The target is a pyridoxamine 5'-phosphate oxidase family protein from an Opitutaceae bacterium, possibly a single domain of it. The binding site spans a set of strands, their connecting loops and a neighboring helical segment.

Target sequence: MNENQIEKLHGLLKDFSTVMLVTMDDGESHARPMAVAHVDENTDLWLFTSRDSAKVREIKADTRVQVLGQEGWANCVVLAGHAQVVDDRAKIRELWKPALKAWFPDGAEDQNIMLLYIKGERAEYWDSTGMNRFSYLYQTIKAVATGTTPKIREGDQHGTVTLAQPVRAAVDPSI

The starting design is a 64-residue minibinder: LKIHLEDSPSKNPQHQYLSKMMQLVALVKDERVSKKDKLQVAAEAEKLYNEYEKEFGGKPLQPD

Modelled complex:
């Protein structure tokens, strides 16, 4: 894993004020825009959510999520990881910004506000201009679905980052 | 697998297509999606790609 790629990913993630959160509910995918509260230096994400939202129930049933970041036409990130629902009023106040009133008009004291903590495990990013990114994404989907190798351009324009490392897990030690 | 592609907040139609294709990238890479269902994701991506090509003809992405 390249430390330069982690710094690149962090820089891209910090540019997103809104992301799409992807969850799975019994074989049905759901995506919705979410307000970004904070991006940790280790690239983990904090998102604001509502206590009574369907996404909270879906995450409690299956914590695996993906986060899609897009800033205009230049920067794209797909982040896969696990989500945890966090009900911490001190943290909510700490991360609160006035712009979030568009999402939560009653402000930081709105008792319906909760946080999602997203621990990222893998990410893919595209950071370039003038390339046919749409075609590259389509070719990636085709390659993965058919078991072939996707085309990857090296360097700052495209990268894949592993954020959480599995430890020596080739054999189940309990057996 | 039921695929429901959500609109992003962007008013730019090229950005909408990009967002939806990214949603399909997320699904095809999701370990919960079976190999059979990944073929369904690829079919949806082809449909989206053909719609994009018809409307934009390979034009580069434009700023808002």
């Amino acid at each position: 894993m390249n430390e330069n790629q982690i710094e690149k990913l962090h820089g891209l993630l910090k540019d997103f004020s809104t992301v799409m959160l992807v969850t799975m509910d019994d074989g049905e995918s759901h995506a919705r825009p979410m307000a970004v509260a904070h991006v940790d230096e280790n690239t983990d994400l904090w998102l604001f959510t509502s206590r009574d939202s369907a996404k909270v129930r879906e995450i409690k049933a299956d914590t695996r999520v993906q986060v899609l970041g897009q800033e205009g036409w230049a920067n794209c990130v797909v982040l896969a990881g696990h989500a945890q629902v966090v009900d911490d009023r001190a943290k909510i106040r700490e991360l609160w910004k006035p712009a979030l009133k568009a999402w939560f008009p009653d402000g930081a004291e709105d008792q319906n506000i909760m946080l999602l903590y997203i621990k990222g495990e893998r990410a893919e990013y595209w950071d370039s201009t003038g390339m046919n990114r749409f075609s590259y994404l389509y070719q990636t989907i085709k390659a993965v679905a058919t078991g072939t190798t996707p085309k990857i351009r090296e360097g700052d324009q495209h990268g894949t980052v592993t954020l959480a490392q599995p430890v020596r897990a080739a054999v189940d030690p309990s057996i | 697998l039921k695929i429901h592609l959500e609109d992003s907040p962007s008013k730019n139609p090229q950005h909408q297509y990009l967002s939806k294709m990214m949603q399909l990238v997320a699904l095809v890479k999701d370990e919960r999606v079976s190999k059979k269902d990944k073929l369904q994701v690829a079919a949806e991506a082809e449909k989206l790609y053909n719609e994009y090509e018809k409307e934009f003809g390979g034009k580069p992405l434009q700023p808002d």

The binder has a short strand, two helices and a tail. Each trial makes substitutions in the best design so far, called the parent. All structures and outcomes here are computed predictions, untested by experiment.

## Trial 1: R32S

Binder Arg32, in the loop between the helices, forms a salt bridge with target Asp62, hydrogen bonds to the Arg64 backbone and touches Met24. Should R32S be considered a downgrade?

Result: Yes, a predicted downgrade, so the parent stays. Serine makes no lasting contact, and the binder's first two residues also lose contacts. It is probably too short to replace arginine, and it lacks the charge.

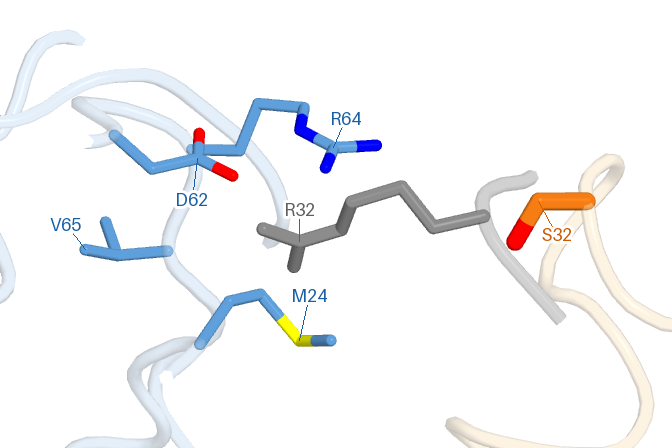
R32S, with the old side chain in gray, the new one in orange, and target Met24, Asp62 and Arg64 in blue. Here and below, any dashes link polar atoms that lie close in one sampled model; only those that persist from model to model count as bonds in the text.

## Trial 2: L61Q

Leu61, in the binder's tail, rests against target Trp73. Does L61Q make the binder bind better?

Result: Yes, predicted binding goes up, and this becomes the parent. Gln61 keeps the tryptophan contact and hydrogen bonds to the backbone of target Gly130 and Met131. Binder Gln14, His15 and Leu18 gain interactions with Trp73, while Pro63 loses its own. The amide likely helps by adding bonds that leucine cannot make.

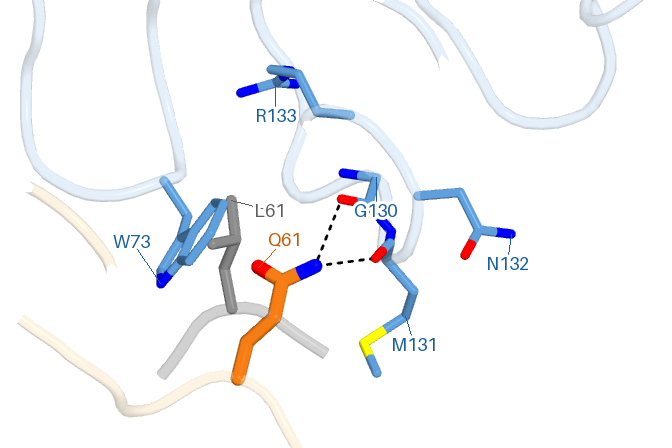
L61Q beside target Trp73, Gly130 and Met131.

## Trial 3: L24R and D30E

Binder Leu24, in the first helix, grazes target Ile141, while the binder's loop residue Asp30 hydrogen bonds to target Gln66. Can L24R with D30E be regarded as beneficial?

Result: No, the pair is predicted to be strongly detrimental. Arg24 packs against Ile141, Glu30 keeps the hydrogen bond, and contacts around the binder's strand rearrange. None of this clearly explains the drop, though a charge beside a hydrophobic patch may be costly.

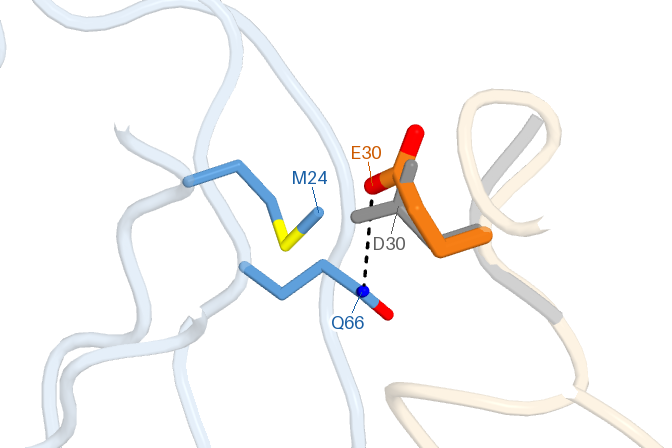
D30E near target Met24 and Gln66.

## Trial 4: L1M

The binder's first residue, Leu1, leans on target Met24. Does L1M enhance binding?

Result: No, predicted binding is essentially unaltered, and the parent stays. Methionine makes the same contact, suggesting that either hydrophobic side chain serves. Binder Lys2 loses its backbone bonds to target Gly27 and Ser29 at no evident cost.

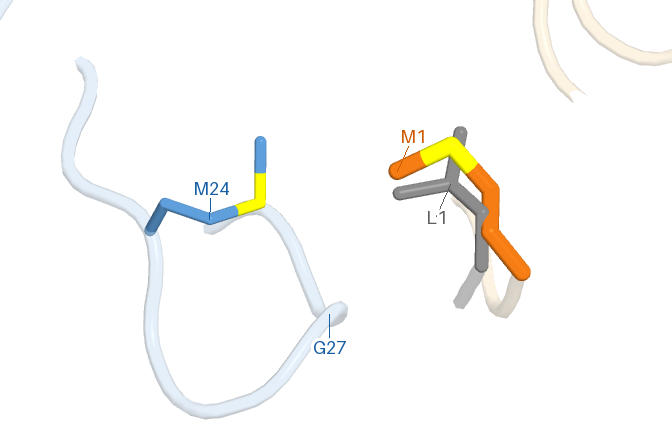
L1M next to target Met24 and Gly27.

## Trial 5: E6L, Y17I and Q61V

Binder Glu6, in a loop, touches target Met20 and Ala31, and Tyr17 in the first helix meets target Phe134. Binder Gln61 holds the target backbone at Gly130 and Met131. Is it true that E6L, Y17I and Q61V would impair recognition?

Result: True, modelled recognition is impaired. All three new residues still touch the target, but Leu6 loses Met20 and Val61 cannot make glutamine's hydrogen bonds. Losing those bonds is a plausible cause, although it is not isolated here.

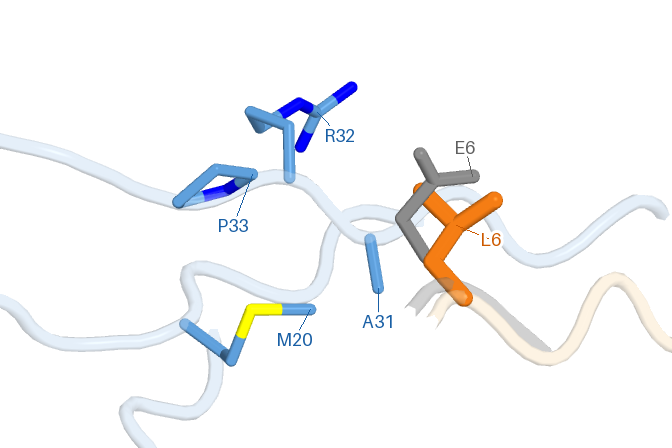
E6L with target Met20, Ala31 and Pro33.

## Trial 6: L27P and A45L

Leu27 in the binder's first helix touches target Ser29, and Ala45 in its second sits against target Tyr138 and Ile141. Do L27P and A45L make the association less stable?

Result: Yes, it is predicted to be far less stable. The binder cannot be placed reliably, so there are no new contacts to read. Proline may break the helix, leucine may overfill a small space, or both.

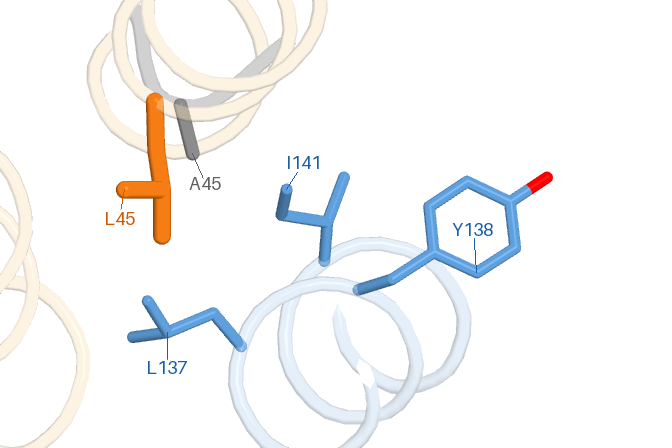
A45L with target Leu137, Tyr138 and Ile141.

## Trial 7: H4K

His4, on the binder's strand, lies against target Glu28 and hydrogen bonds to it. Is H4K a downgrade from the parent?

Result: No, the prediction is essentially a lateral move, and His4 stays. Despite its positive charge, lysine only brushes target Glu28 and Ser29. The histidine's side-chain bond seems to contribute little.

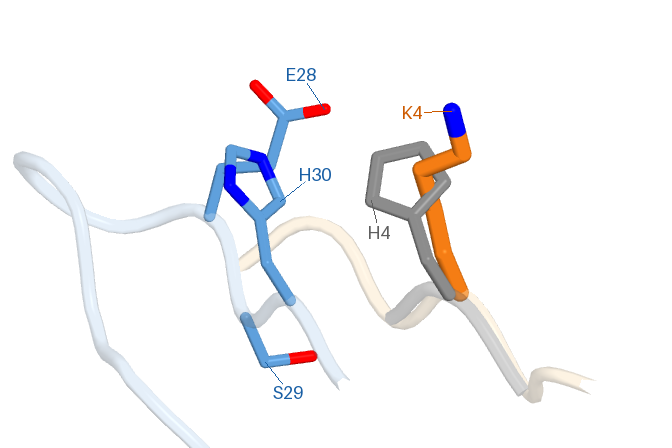
H4K alongside target Glu28, Ser29 and His30.

## Trial 8: L18S and Y49W

Binder Leu18, in the first helix, nestles among target Gln70, Trp73 and Cys76. Binder Tyr49, in the second, covers target Phe134, Ser135 and Tyr138. Do L18S and Y49W improve binding?

Result: No, the variant is predicted to bind far worse. Trp49 keeps the tyrosine's partners, but Ser18 hardly reaches the target, and nearby hydrogen bonds to Gln70 and Trp73 disappear. A cavity left by leucine is the likelier cause, though the larger ring could contribute.

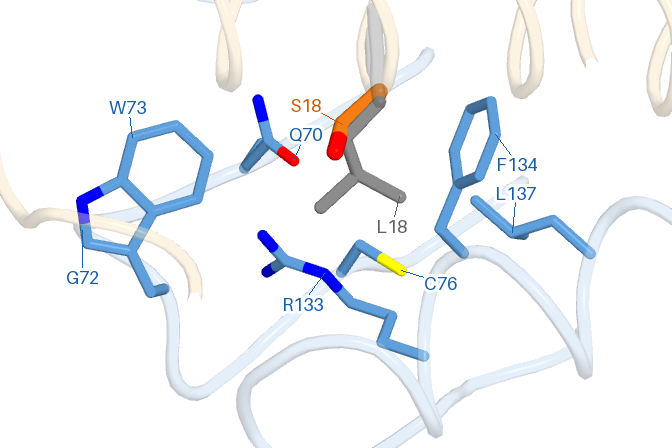
L18S among target Gln70, Trp73, Cys76 and Arg133.

## Trial 9: S8M, Q14I and V28W

The binder's loop residue Ser8 skims target Met20. In its first helix, Gln14 touches target Trp73, and Val28 fits against target Ile141, Val144 and Ala145. Are S8M, Q14I and V28W beneficial together?

Result: No, they are computed to be highly detrimental. Met8 packs against Met20 and the other two keep their partners, yet binder Met21 loses target Ile141 and binder Glu31 loses its salt bridge to target Arg64. The bulky tryptophan may be wedging the surfaces apart.

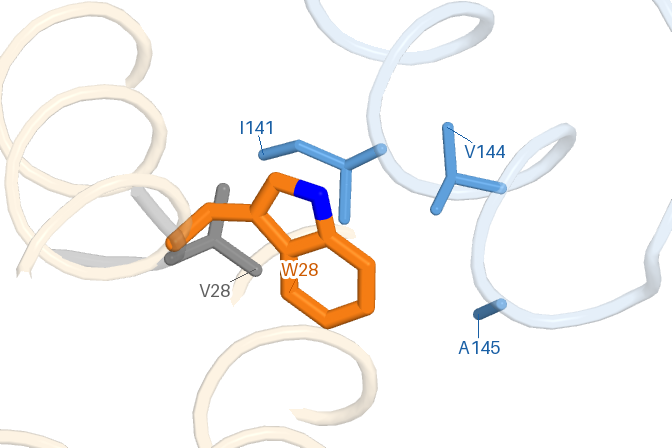
V28W facing target Ile141, Val144 and Ala145.

## Trial 10: M22N

Met22 reaches from the binder's first helix to Leu68, Gln70 and Cys76 on the target's strands. Does M22N enhance binding?

Result: No, it greatly reduces predicted binding. Asn22 makes only glancing contact with target Leu137, the binder shifts, and its first two residues lose contacts. This patch appears to need a longer, more hydrophobic side chain than asparagine.

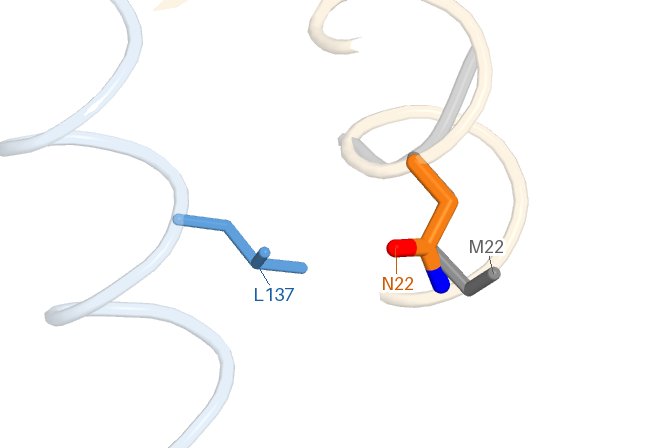
M22N near target Leu137, with the old binder laid onto the new pose.

## Trial 11: L1F, L18P and M21F

Binder Leu1 touches target Met24, and binder Leu18 contacts target Gln70, Trp73 and Cys76. Met21, also in the first helix, sits among target Phe134, Leu137, Tyr138 and Ile141. L1F, L18P and M21F would impair recognition: true?

Result: True, predicted recognition is severely impaired, and no dependable binding arrangement emerges. Proline could disrupt the helix and Phe21 could crowd its pocket, but the three effects cannot be separated.

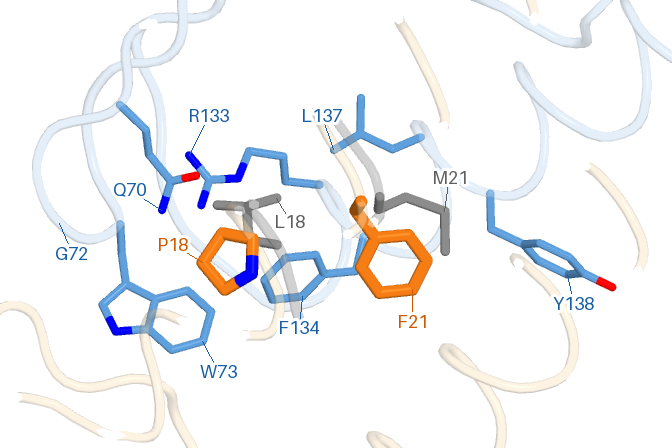
L18P and M21F with target Gln70, Trp73, Phe134 and Tyr138.

## Trial 12: E6G and S8M

In the loop after the binder's strand, Glu6 rests on target Met20 and Ala31, while Ser8 just reaches Met20. Do E6G and S8M destabilize the association?

Result: No, the modelled association becomes more stable, and both enter the parent. Gly6 largely lets go, Met8 packs against target Met20 and Gln70, and binder His4 gains backbone pairing with target Ser29. Methionine may add useful packing while glycine lets the strand settle. Since S8M also appears in the much poorer trial 9 variant, context seems to matter.

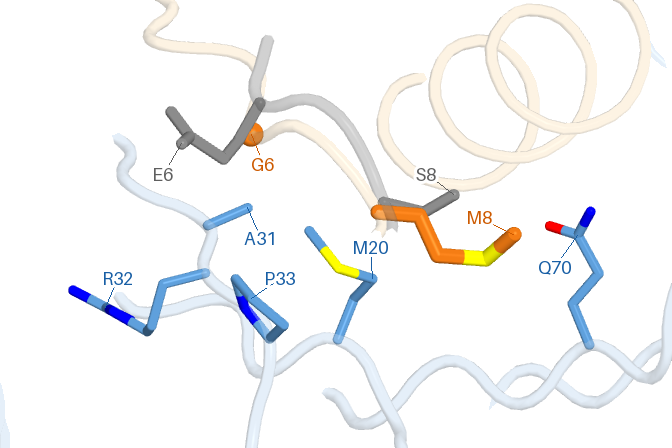
E6G and S8M beside target Met20, Ala31 and Gln70.

## Trial 13: G6V, L27A and R32M

Binder Gly6 lies just within reach of target Met20 and Ala31, binder Leu27 touches target Ser29, and binder Arg32 grips target Asp62 and Arg64. Should G6V, L27A and R32M count as a downgrade?

Result: Yes, a large predicted downgrade. Val6 gains packing, but Ala27 loses Ser29, Met32 keeps only a contact with Arg64, and the strand loses backbone bonds. The missing salt bridge echoes trial 1 and probably explains part of the decline.

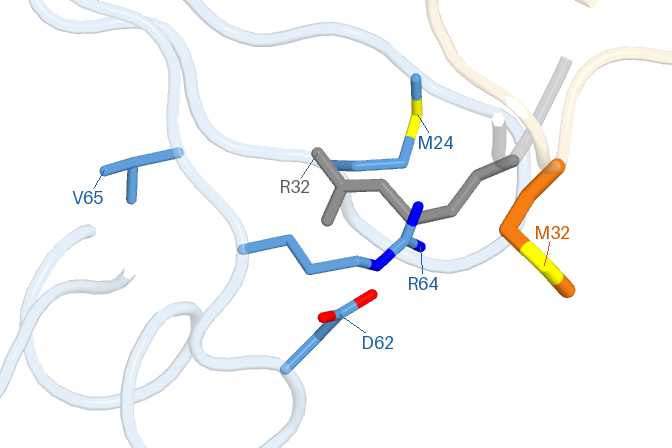
R32M near target Met24, Asp62 and Arg64.

## Trial 14: Y52L

Tyr52, in the binder's second helix, spans target Trp73 and Phe134. Does Y52L make for better binding?

Result: No, predicted binding is worse. Leucine keeps only Phe134, and binder Gln61 also loses Trp73. The longer aromatic side chain seems better suited to bridging the two target rings.

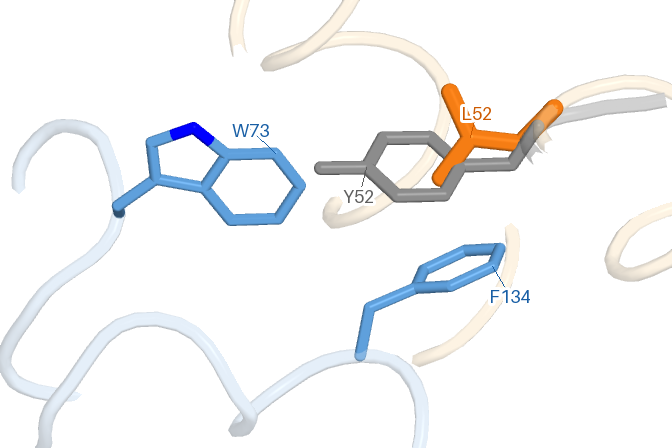
Y52L with target Trp73 and Phe134.

## Trial 15: Y17S, Q23A and L48Q

Binder Tyr17 and Leu48, one from each helix, both contact target Phe134. Gln23, in the first helix, lies on target Ala31 and Leu68. Can Y17S, Q23A and L48Q be called beneficial?

Result: No, the set is predicted to be very detrimental. Ser17 still touches Phe134, but Ala23 and Gln48 have little contact with the target. Thinner packing on both patches probably outweighs new hydrogen bonds to target Ala31 and Gln70.

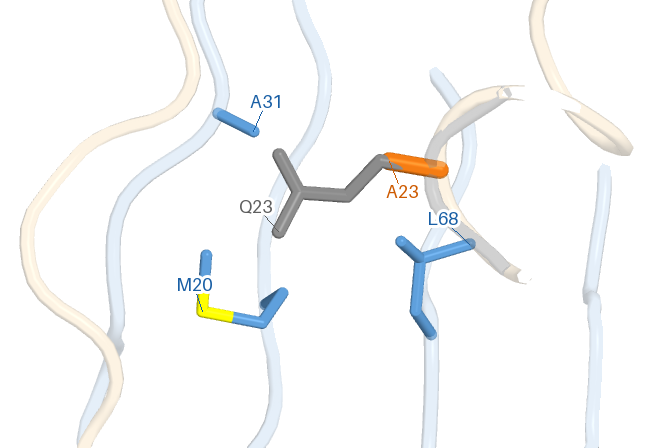
Q23A beside target Met20, Ala31 and Leu68.

## Trial 16: L1M, A42S and E46Q

Binder Leu1 contacts target Met24. In the binder's second helix, Ala42 grazes target Tyr138, Ile141 and Ala145, and Glu46 leans on that same tyrosine. Do L1M, A42S and E46Q enhance binding?

Result: Yes, they enhance predicted binding, and all three are kept. Met1 retains its partner, Ser42 stays peripheral, and Gln46 adds a hydrogen bond to Tyr138. Binder Asp64 also gains contacts with target Gly72 and Trp73. L1M alone is neutral in trial 4, so the helix substitutions are likelier contributors, though neither is tested alone.

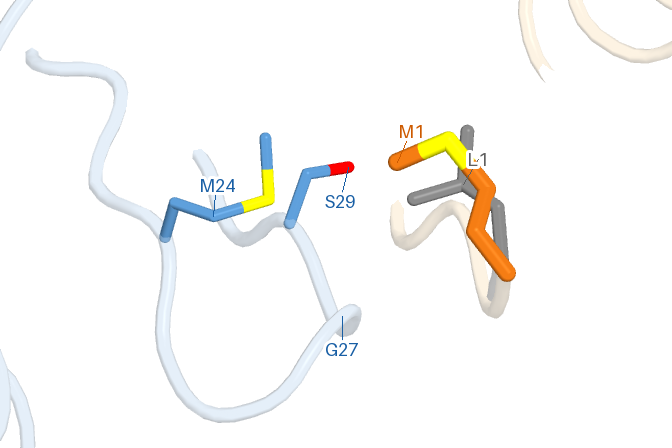
L1M with target Met24, Gly27 and Ser29.

## Trial 17: M1Q, E31Y and Y49H

Binder Met1 touches target Met24, the binder's loop residue Glu31 now has no consistent partner, and its Tyr49 covers target Phe134, Ser135 and Tyr138. Do M1Q, E31Y and Y49H make the association less stable?

Result: Yes, computed stability falls sharply. Gln1 trades Met24 for a bond to the target's Gly27 backbone, Tyr31 engages target Arg64, and His49 loses Ser135. The binder's strand also loses backbone bonds, which together with reduced packing may explain the fall.

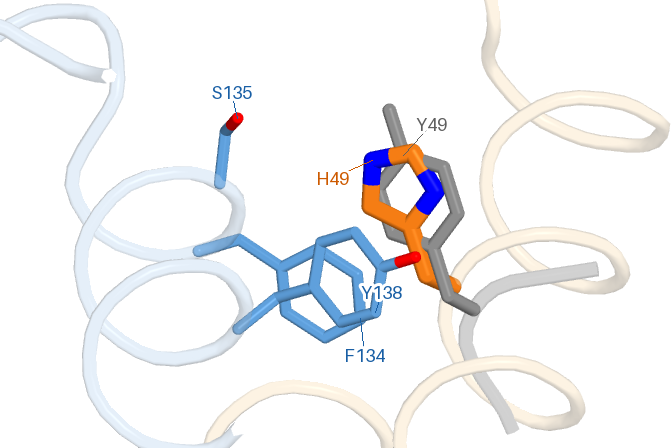
Y49H against target Phe134, Ser135 and Tyr138.

## What this target wants

The best design comes from trial 16. It carries L1M, E6G, S8M, A42S, E46Q and L61Q, and is predicted to bind far better than the starting design.

Final sequence: MKIHLGDMPSKNPQHQYLSKMMQLVALVKDERVSKKDKLQVSAEAQKLYNEYEKEFGGKPQQPD

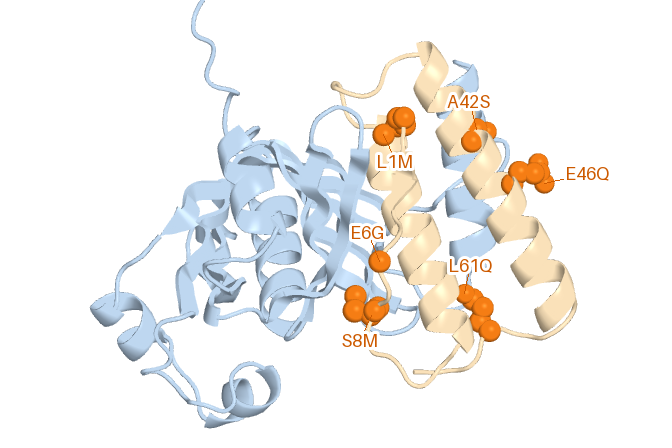
The final complex, with the target in pale blue, the binder in pale orange and side chains that differ from the start as orange spheres.

The predictions favor a hydrophobic face on the binder's first helix, with Leu18 and Met22 toward the target's strands and Trp73, and Met21, Val25 and Val28 against its helical segment. Met22 has the clearest support, since it is tested alone. On the second helix, they favor aromatic Tyr52 between target Trp73 and Phe134 and, less certainly, Leu48, Tyr49 and a small Ala45.

Around this core, the predictions favor polar binder side chains long enough to reach a partner: Arg32 for target Asp62, Gln61 for the backbone near target Met131, and possibly Gln46 for target Tyr138. The binder's strand pairs with the target through its backbone, and Gly6 with Met8 is favored in the following loop.

The changes to avoid are shrinking the core residues, making them polar, or removing the binder's Arg32. Helix prolines, bulky residues at binder positions 28 and 45, and a charge at 24 also look unfavorable, although each appears only alongside other substitutions.